The site considered here on the DNA repair protein RadC, from Flavobacteriaceae, poses a mixed chemical problem. Its strands present largely hydrophobic side chains, while the neighboring loops and helix add amides and charges of both signs. A binder must cover the nonpolar surface without leaving buried polar groups short of partners. All structures and binding effects described below are predicted by computation and have not been measured.

The target sequence, which may be one domain of the protein, is: MFYQNWDIDQLYLQESFKVMLLNNANRVKGIFEVSKGGITGTLVDVRIIFGVALKSMTTAMILAHNHPSGTLKPSMPDRTLTVKIQKAAEFLDIKLLDHLIISPYSEYFSFADEGIL

The starting binder, a nanobody of 123 residues, is: QVQLVESGGGLVQAGGSLRLSCAASESLSSILLMGWFRQAPGPEREFVATIYGRGGTAYYRNSVKGRFTISRDNAKNTVYLQMNNMKPEDTAVYYCAAKPLSDIFTSSDYPYWGQGTQVTVSS

Predicted complex (target, then binder):
Amino acid sequence: MFYQNWDIDQLYLQESFKVMLLNNANRVKGIFEVSKGGITGTLVDVRIIFGVALKSMTTAMILAHNHPSGTLKPSMPDRTLTVKIQKAAEFLDIKLLDHLIISPYSEYFSFADEGIL
Amino acid sequence: QVQLVESGGGLVQAGGSLRLSCAASESLSSILLMGWFRQAPGPEREFVATIYGRGGTAYYRNSVKGRFTISRDNAKNTVYLQMNNMKPEDTAVYYCAAKPLSDIFTSSDYPYWGQGTQVTVSS
């Protein structure tokens, strides 16, 4: 089941932004939904992201959000936010492994795979 | 469902080399996290190496860094663990694990595991 933690109907209707929290073995410790409305509709608060990450003793993270349109290309706000989170993570000794953009059609864009992370 | 089959285990002399393979039933382009874990006699499996994404970003346990190399061959749907300069403490059952994109946001650790392959390093 491709999108077990994502409501499939919401993938067509609404952006949401999630953070996957990982330990040193790249094992998932938890998944935290930061916002509905994604980057274009709701500000992603970096302080909330790192507040949760530090409290859970997280050492690595993956960001993900969906584009209801199915478009996989990151927007400029997507890129700007990713850089901001990456720099904050570096100062806190947390690895930002990737930022994924997910479509309703079982496709994704990976910042890491494209060399822009 | 992802099925994982390990191969390449066996007996090796200390200082020797061995290459493990993990064949996946699905394309590796849909599997974001793969890794090798090992279990010696005792209660816990320990992390050995992981590989992330189609570009193959690798991470290693400190004690194997510089000796072990994880790699992936997307055309063969296979992840490898090249183990060089092996030591008796590397003796364990080695397990392959995977977390595909379809499970990326589950709270579970790695949802898919192989059956394991024994590696024994004699002195």

Numbering is sequential along each chain and follows no antibody scheme. Target residues are labeled as such, and all others belong to the binder. Each variant is compared with the parent sequence, the best design up to that point, which is initially the starting nanobody.

S29V/R54Y/Y110K greatly reduces predicted binding. In the parent, the S29 backbone in CDR1 hydrogen-bonds to target Y108, R54 in CDR2 forms a salt bridge with target D113, and Y110 in CDR3 lies against target N26 and R27. The variant has no reliable bound structure, although placing a lysine near target R27 is plausibly unfavorable.

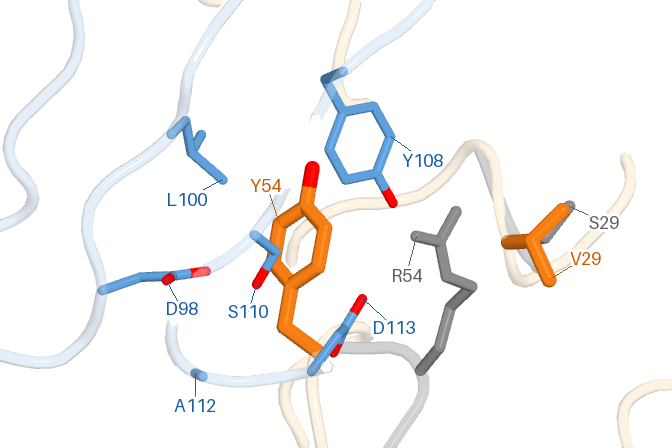
R54Y and S29V are overlaid on the parent pose near target Y108 and D113, with old side chains gray, new ones orange and target residues blue. Throughout, dashed lines are the polar contacts of just the one model drawn; the text follows the consensus of the predictions, so the two can differ.

Predicted binding also falls sharply with L33A/R54E. Alanine shortens a CDR1 side chain that touches target N26, and glutamate reverses the charge facing target D113. Lost packing and repulsion are both possible causes, but the complex is too uncertain to show either.

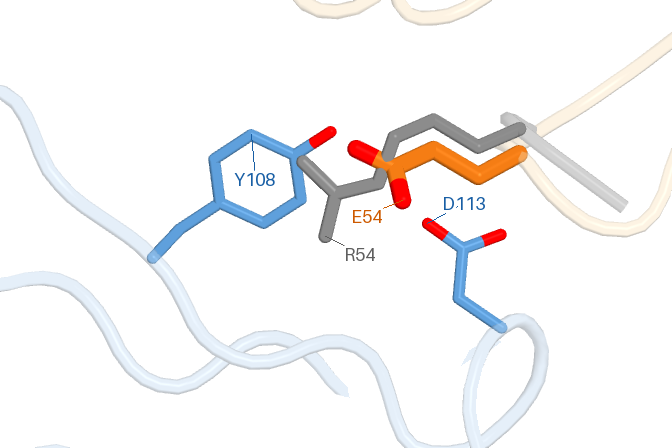
R54E is overlaid on the parent pose beside target Y108 and D113.

For Y52R/R54M/K99W, predicted binding is again much reduced, and no dependable pose emerges. Y52 in CDR2 normally rests on target I62 and hydrogen-bonds to target D98, a dual role that a flexible, charged arginine may fill poorly. The variant also neutralizes position 54 and adds bulk at K99 in CDR3, which only grazes target V28.

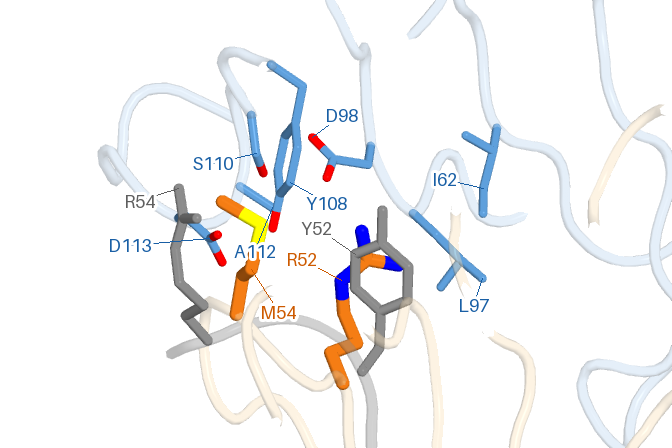
Y52R and R54M are overlaid on the parent pose near target I62, D98 and D113.

R54Y/D103V reduces predicted binding. Tyrosine cannot keep the salt bridge to target D113, and valine replaces a CDR3 aspartate that is only marginally in contact with target M1 and Q4. The binding geometry is unresolved, so neither mutation can be singled out.

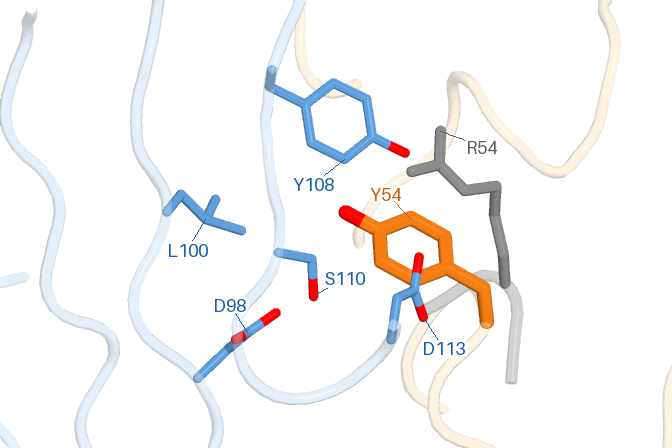
R54Y is shown with target D98, Y108 and D113.

With L33F/R54L/D103Q, predicted binding is improved, and this variant becomes the parent sequence. Where L33 contacted target N26, F33 also reaches target L22, I62 and L97, a nonpolar patch suited to an aromatic ring. L54 gives up the salt bridge and settles against target Y108. Q103 packs against target Q4, and neighboring S102 gains a backbone-to-backbone hydrogen bond with that residue. The charge pair with target D113 is thus dispensable in this combination, though the mutations share the credit.

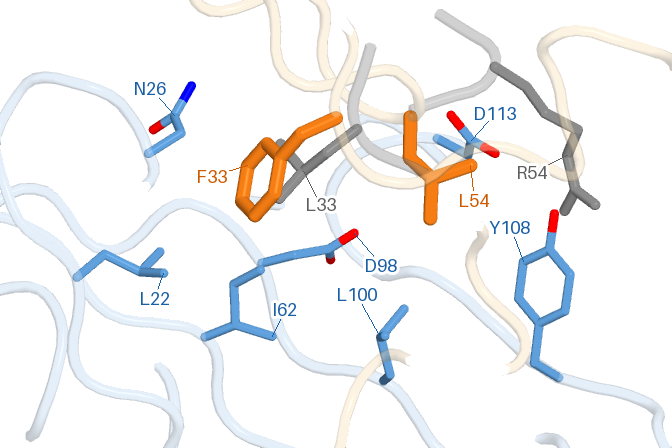
R54L and L33F are shown with target L22, N26, I62 and Y108.

L101K/S102V/D109S, all in CDR3, reduces predicted binding. K101 stays on target Y108 and gains a salt bridge to target D113. However, V102 loses the backbone hydrogen bond to target Q4, and S109 trades the salt bridge with target R27 for a hydrogen bond to the target V28 backbone. F33 and L54 lose packing as well, and the new charge pair apparently does not compensate.

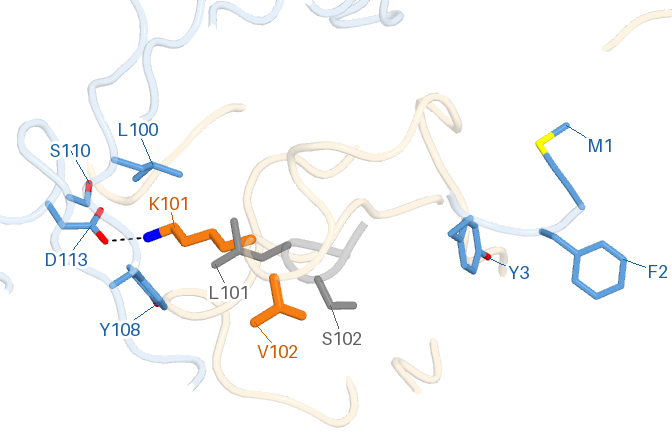
L101K and S102V are shown with target M1, F2, Y108 and D113.

A large reduction in predicted binding follows Y52I/L54W/K99H. Isoleucine cannot reproduce the hydrogen bond from Y52 to target D98, tryptophan puts a much larger group beside target Y108, and histidine replaces the lysine touching target V28. The model cannot place this variant with confidence, leaving the individual effects unknown.

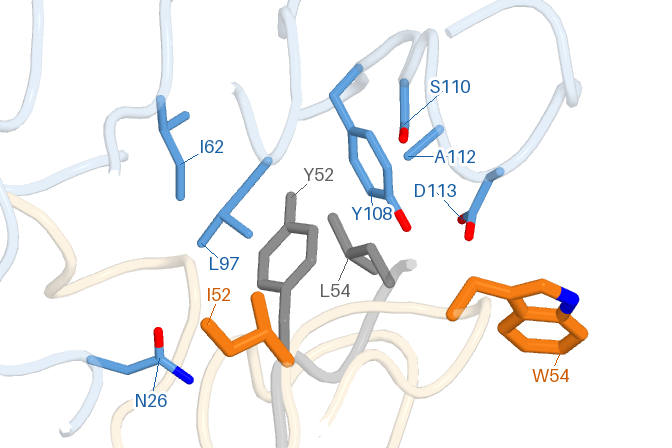
Y52I and L54W are overlaid on the parent pose near target I62, L97 and Y108.

Y52R/Y110R strongly reduces predicted binding and yields no credible complex. In the parent, Y52 covers target I62 and L97, while Y110 lies on target R27 and hydrogen-bonds to the target A25 backbone. Cations probably suit neither the hydrophobic patch nor the neighborhood of another arginine.

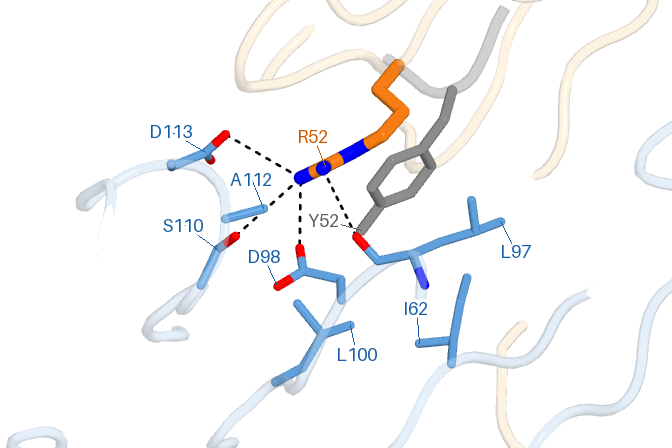
Y52R is shown with target I62, L97 and D98.

Predicted binding is much lower for Y52L/L54I, again without a well-defined pose. The mutation at 54 only moves a branch in the side chain facing target Y108, whereas that at 52 removes both the ring and the hydroxyl. The latter is the likelier cause, since leucine offers target D98 no side-chain hydrogen bond.

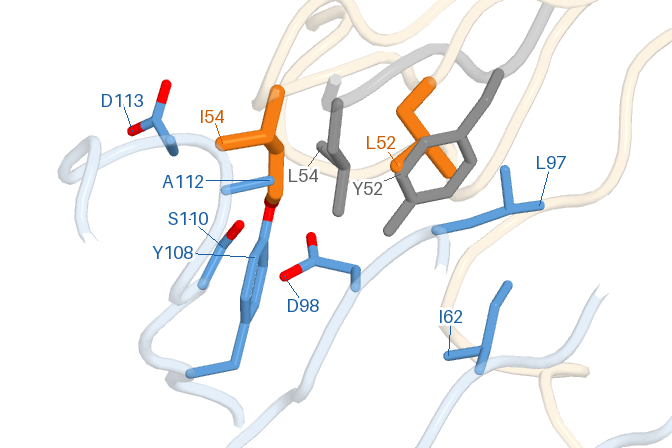
Y52L and L54I are shown with target I62, L97, D98 and Y108.

T50D/Y110F likewise causes a large drop in predicted binding. In the parent, T50 in CDR2 hydrogen-bonds to target N26, and Y110 to the target A25 backbone. Burying a carboxylate and deleting a hydroxyl could each disturb the pairing with this loop, but no trustworthy structure is available to check.

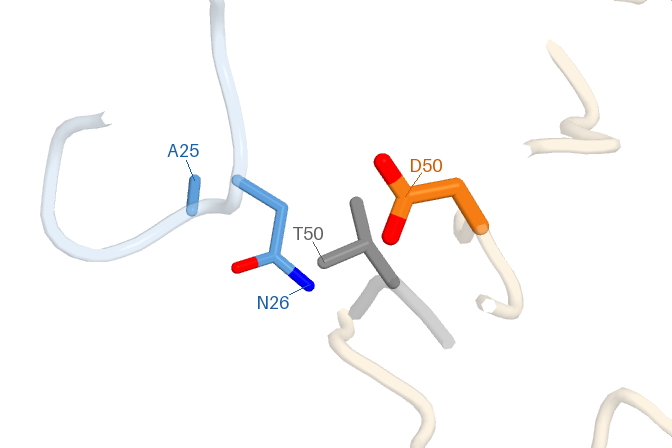
T50D is shown with target A25 and N26.

G53I/Y59E, in CDR2, greatly improves predicted binding and is carried forward as the parent sequence. Y59 lay against target N24, N26 and L97, whereas E59 keeps contact with target N24 and forms a salt bridge with target K95. D109 also gains a hydrogen bond to the target V28 backbone. The new charge pair is the most direct explanation. Position 53 makes no persistent contact before or after, although replacing glycine could restrict the loop.

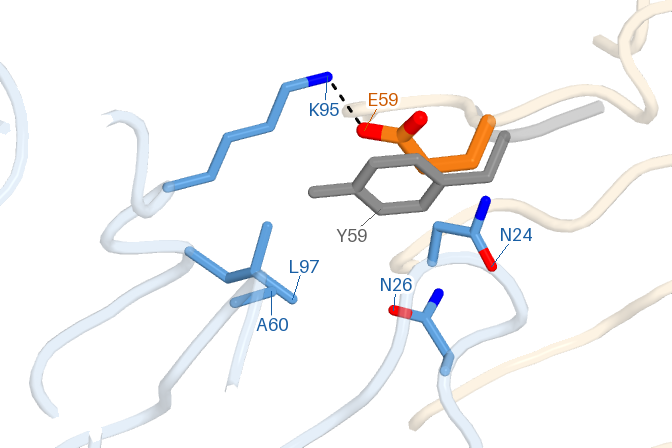
Y59E is shown with target N24, N26, K95 and L97.

L54I/F105L reduces predicted binding. I54 remains on target Y108 and also touches target D113. In CDR3, L105 keeps the backbone hydrogen bond to target N5 and the packing on target W6, K18 and I31, but no longer reaches target A64. Leucine may underfill the space that the ring occupied, and S29 also loses its hydrogen bond to target Y108.

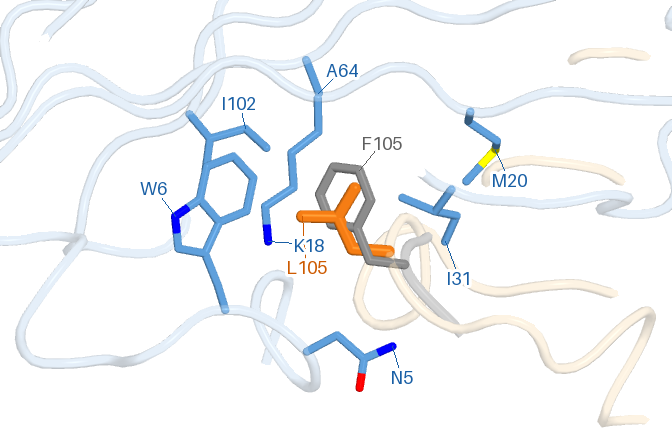
F105L is shown with target N5, W6, K18, I31 and A64.

With F33W/Y52V/T106I, predicted binding is greatly reduced and the docking is uncertain. F33 and Y52 both cover target I62 and L97 in the parent, so enlarging one and shrinking the other may spoil a shared fit. Valine also lacks a hydroxyl for target D98, while T106 in CDR3 had little contact to lose.

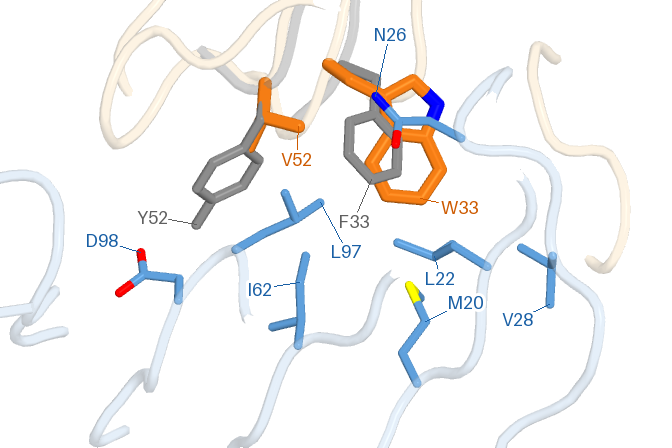
F33W and Y52V are overlaid on the parent pose near target L22, I62, L97 and D98.

T50H/E59Y/L101M lowers predicted binding substantially. H50 still hydrogen-bonds to target N26 but leaves target A25, and Y110 loses its bond to that residue's backbone. Y59 forfeits the salt bridge with target K95 and only brushes target N26. M101 adds contact with target L100 while staying on target Y108, which seems insufficient to offset the polar losses.

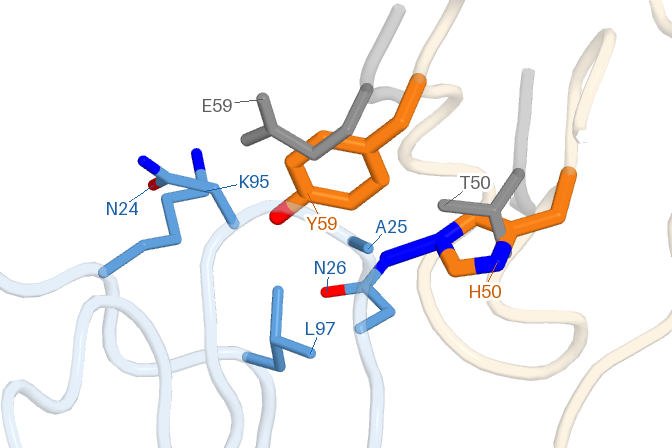
T50H and E59Y are shown with target N24, A25, N26 and K95.

Predicted binding is improved by I104L/S107K/D109E, and these CDR3 mutations enter the parent sequence. Position 104 shifts from target M20 to target L100, remaining in nonpolar surroundings. E109 preserves the salt bridge with target R27 but loses the hydrogen bond to target V28, and K107 is as peripheral as the serine was. Elsewhere, T50 gains a hydrogen bond to the target A25 backbone, and F105 exchanges target I31 for target Y3. The gain may reflect a general reseating of the binder.

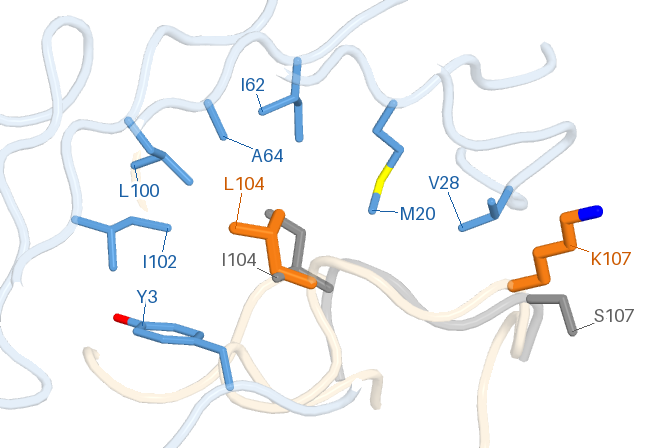
I104L and S107K are shown with target M20, V28 and L100.

L54R/E59Y/K107S greatly reduces predicted binding. R54 restores the salt bridge to target D113 and hydrogen-bonds to target Y108, while position 107 stays at the margin. Y59 touches target K95 but cannot pair with its charge, and T50 and Y110 lose hydrogen bonds to the backbone of target A25 and N26, respectively. The two salt bridges do not appear interchangeable.

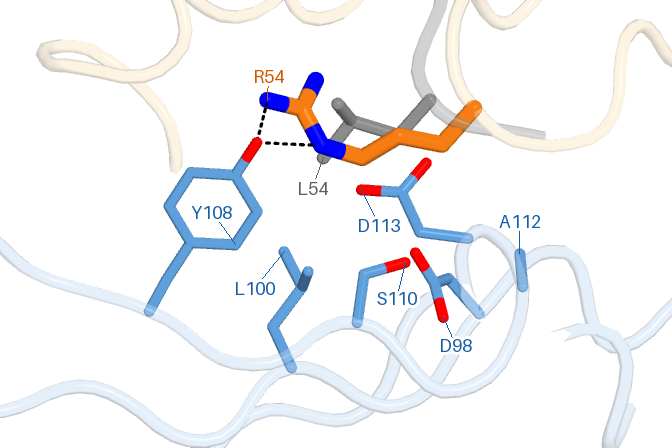
L54R is shown with target Y108 and D113.

For A58I/S102Y/F105Y, predicted binding is reduced. I58 in CDR2 loses the alanine's faint contact with target K95, while Y102 keeps the backbone bond to target Q4 and adds packing on target M1 and Q4. Y105 loses contact with target Y3 and I102, along with the backbone hydrogen bond to target N5. Its hydroxyl may fit poorly in this largely nonpolar space.

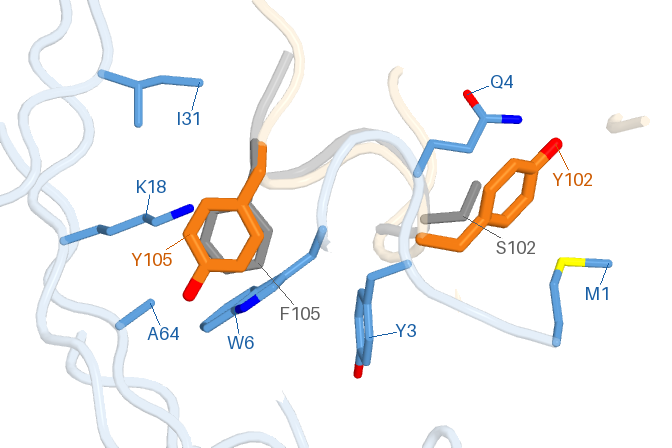
F105Y and S102Y are shown with target M1, Y3, Q4, W6 and A64.

S102E/L104M/T106I also reduces predicted binding. E102 retains the backbone bond to target Q4 and touches target M1, M104 extends from target L100 to target Y3 and M20, and I106 stays on target Q4. These contacts do not explain the decline, though T50 loses its hydrogen bond to target A25 and Q103 its packing on target Q4.

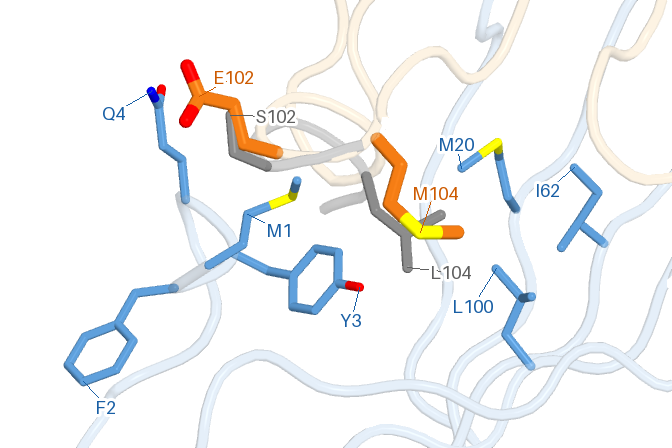
L104M and S102E are shown with target Y3, Q4, M20 and L100.

E59Y/K99L leaves predicted binding much reduced. Y59 spreads across target N24, N26, A60 and K95 but has no salt bridge, and L99 loses the lysine's contact with target V28. F33 also leaves target L97, and T50 loses its bond to target A25. Every variant that restores Y59 fares far worse, which supports a role for the glutamate, although E59Y is never tested alone.

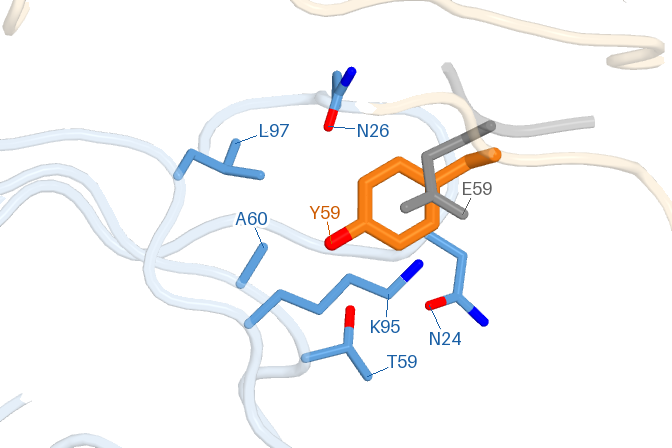
E59Y is shown with target N24, N26, A60 and K95.

The best design overall carries L33F/G53I/R54L/Y59E/D103Q/I104L/S107K/D109E. Its predicted binding is greatly improved over the start, and its interface is modelled with confidence.

Its sequence is: QVQLVESGGGLVQAGGSLRLSCAASESLSSILFMGWFRQAPGPEREFVATIYILGGTAEYRNSVKGRFTISRDNAKNTVYLQMNNMKPEDTAVYYCAAKPLSQLFTKSEYPYWGQGTQVTVSS

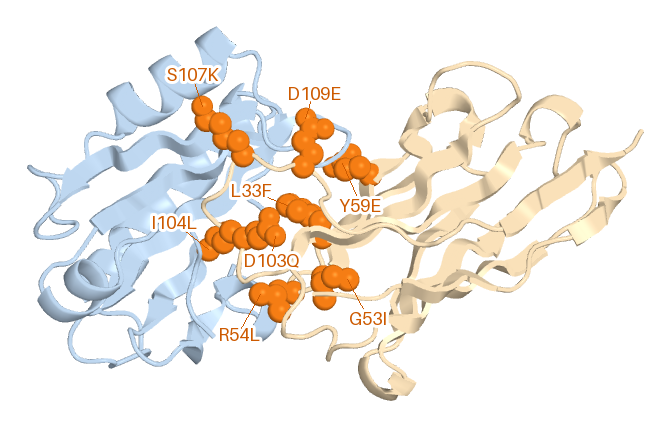
The whole final complex is shown with the target pale blue, the binder pale orange and side chains that differ from the start as orange spheres.

The predictions favor a binder with aromatic side chains on the target's nonpolar patches and acidic ones at the basic rim. F33 and Y52 share target I62 and L97, with the tyrosine also hydrogen-bonding to target D98. F105 sits among target Y3, W6, K18, A64 and I102, and leucines at 54, 101 and 104 cover target Y108 and L100. Glutamate at 59 pairs with target K95, and an acid at 109 with target R27. T50 and Y110 supply hydrogen bonds to the target A25–N26 loop, while the backbones of S102 and F105 engage target Q4 and N5.

The same predictions argue against replacing Y52 with arginine or an aliphatic residue, exchanging F105 for leucine or tyrosine, altering T50 or Y110, and giving up the acid at 59 or 109. Neither a salt bridge to target D113 nor extra packing is enough to rescue a variant that loses other interactions. Because every variant combines mutations, these preferences are inferences, best supported at positions 52 and 59, where the pattern recurs.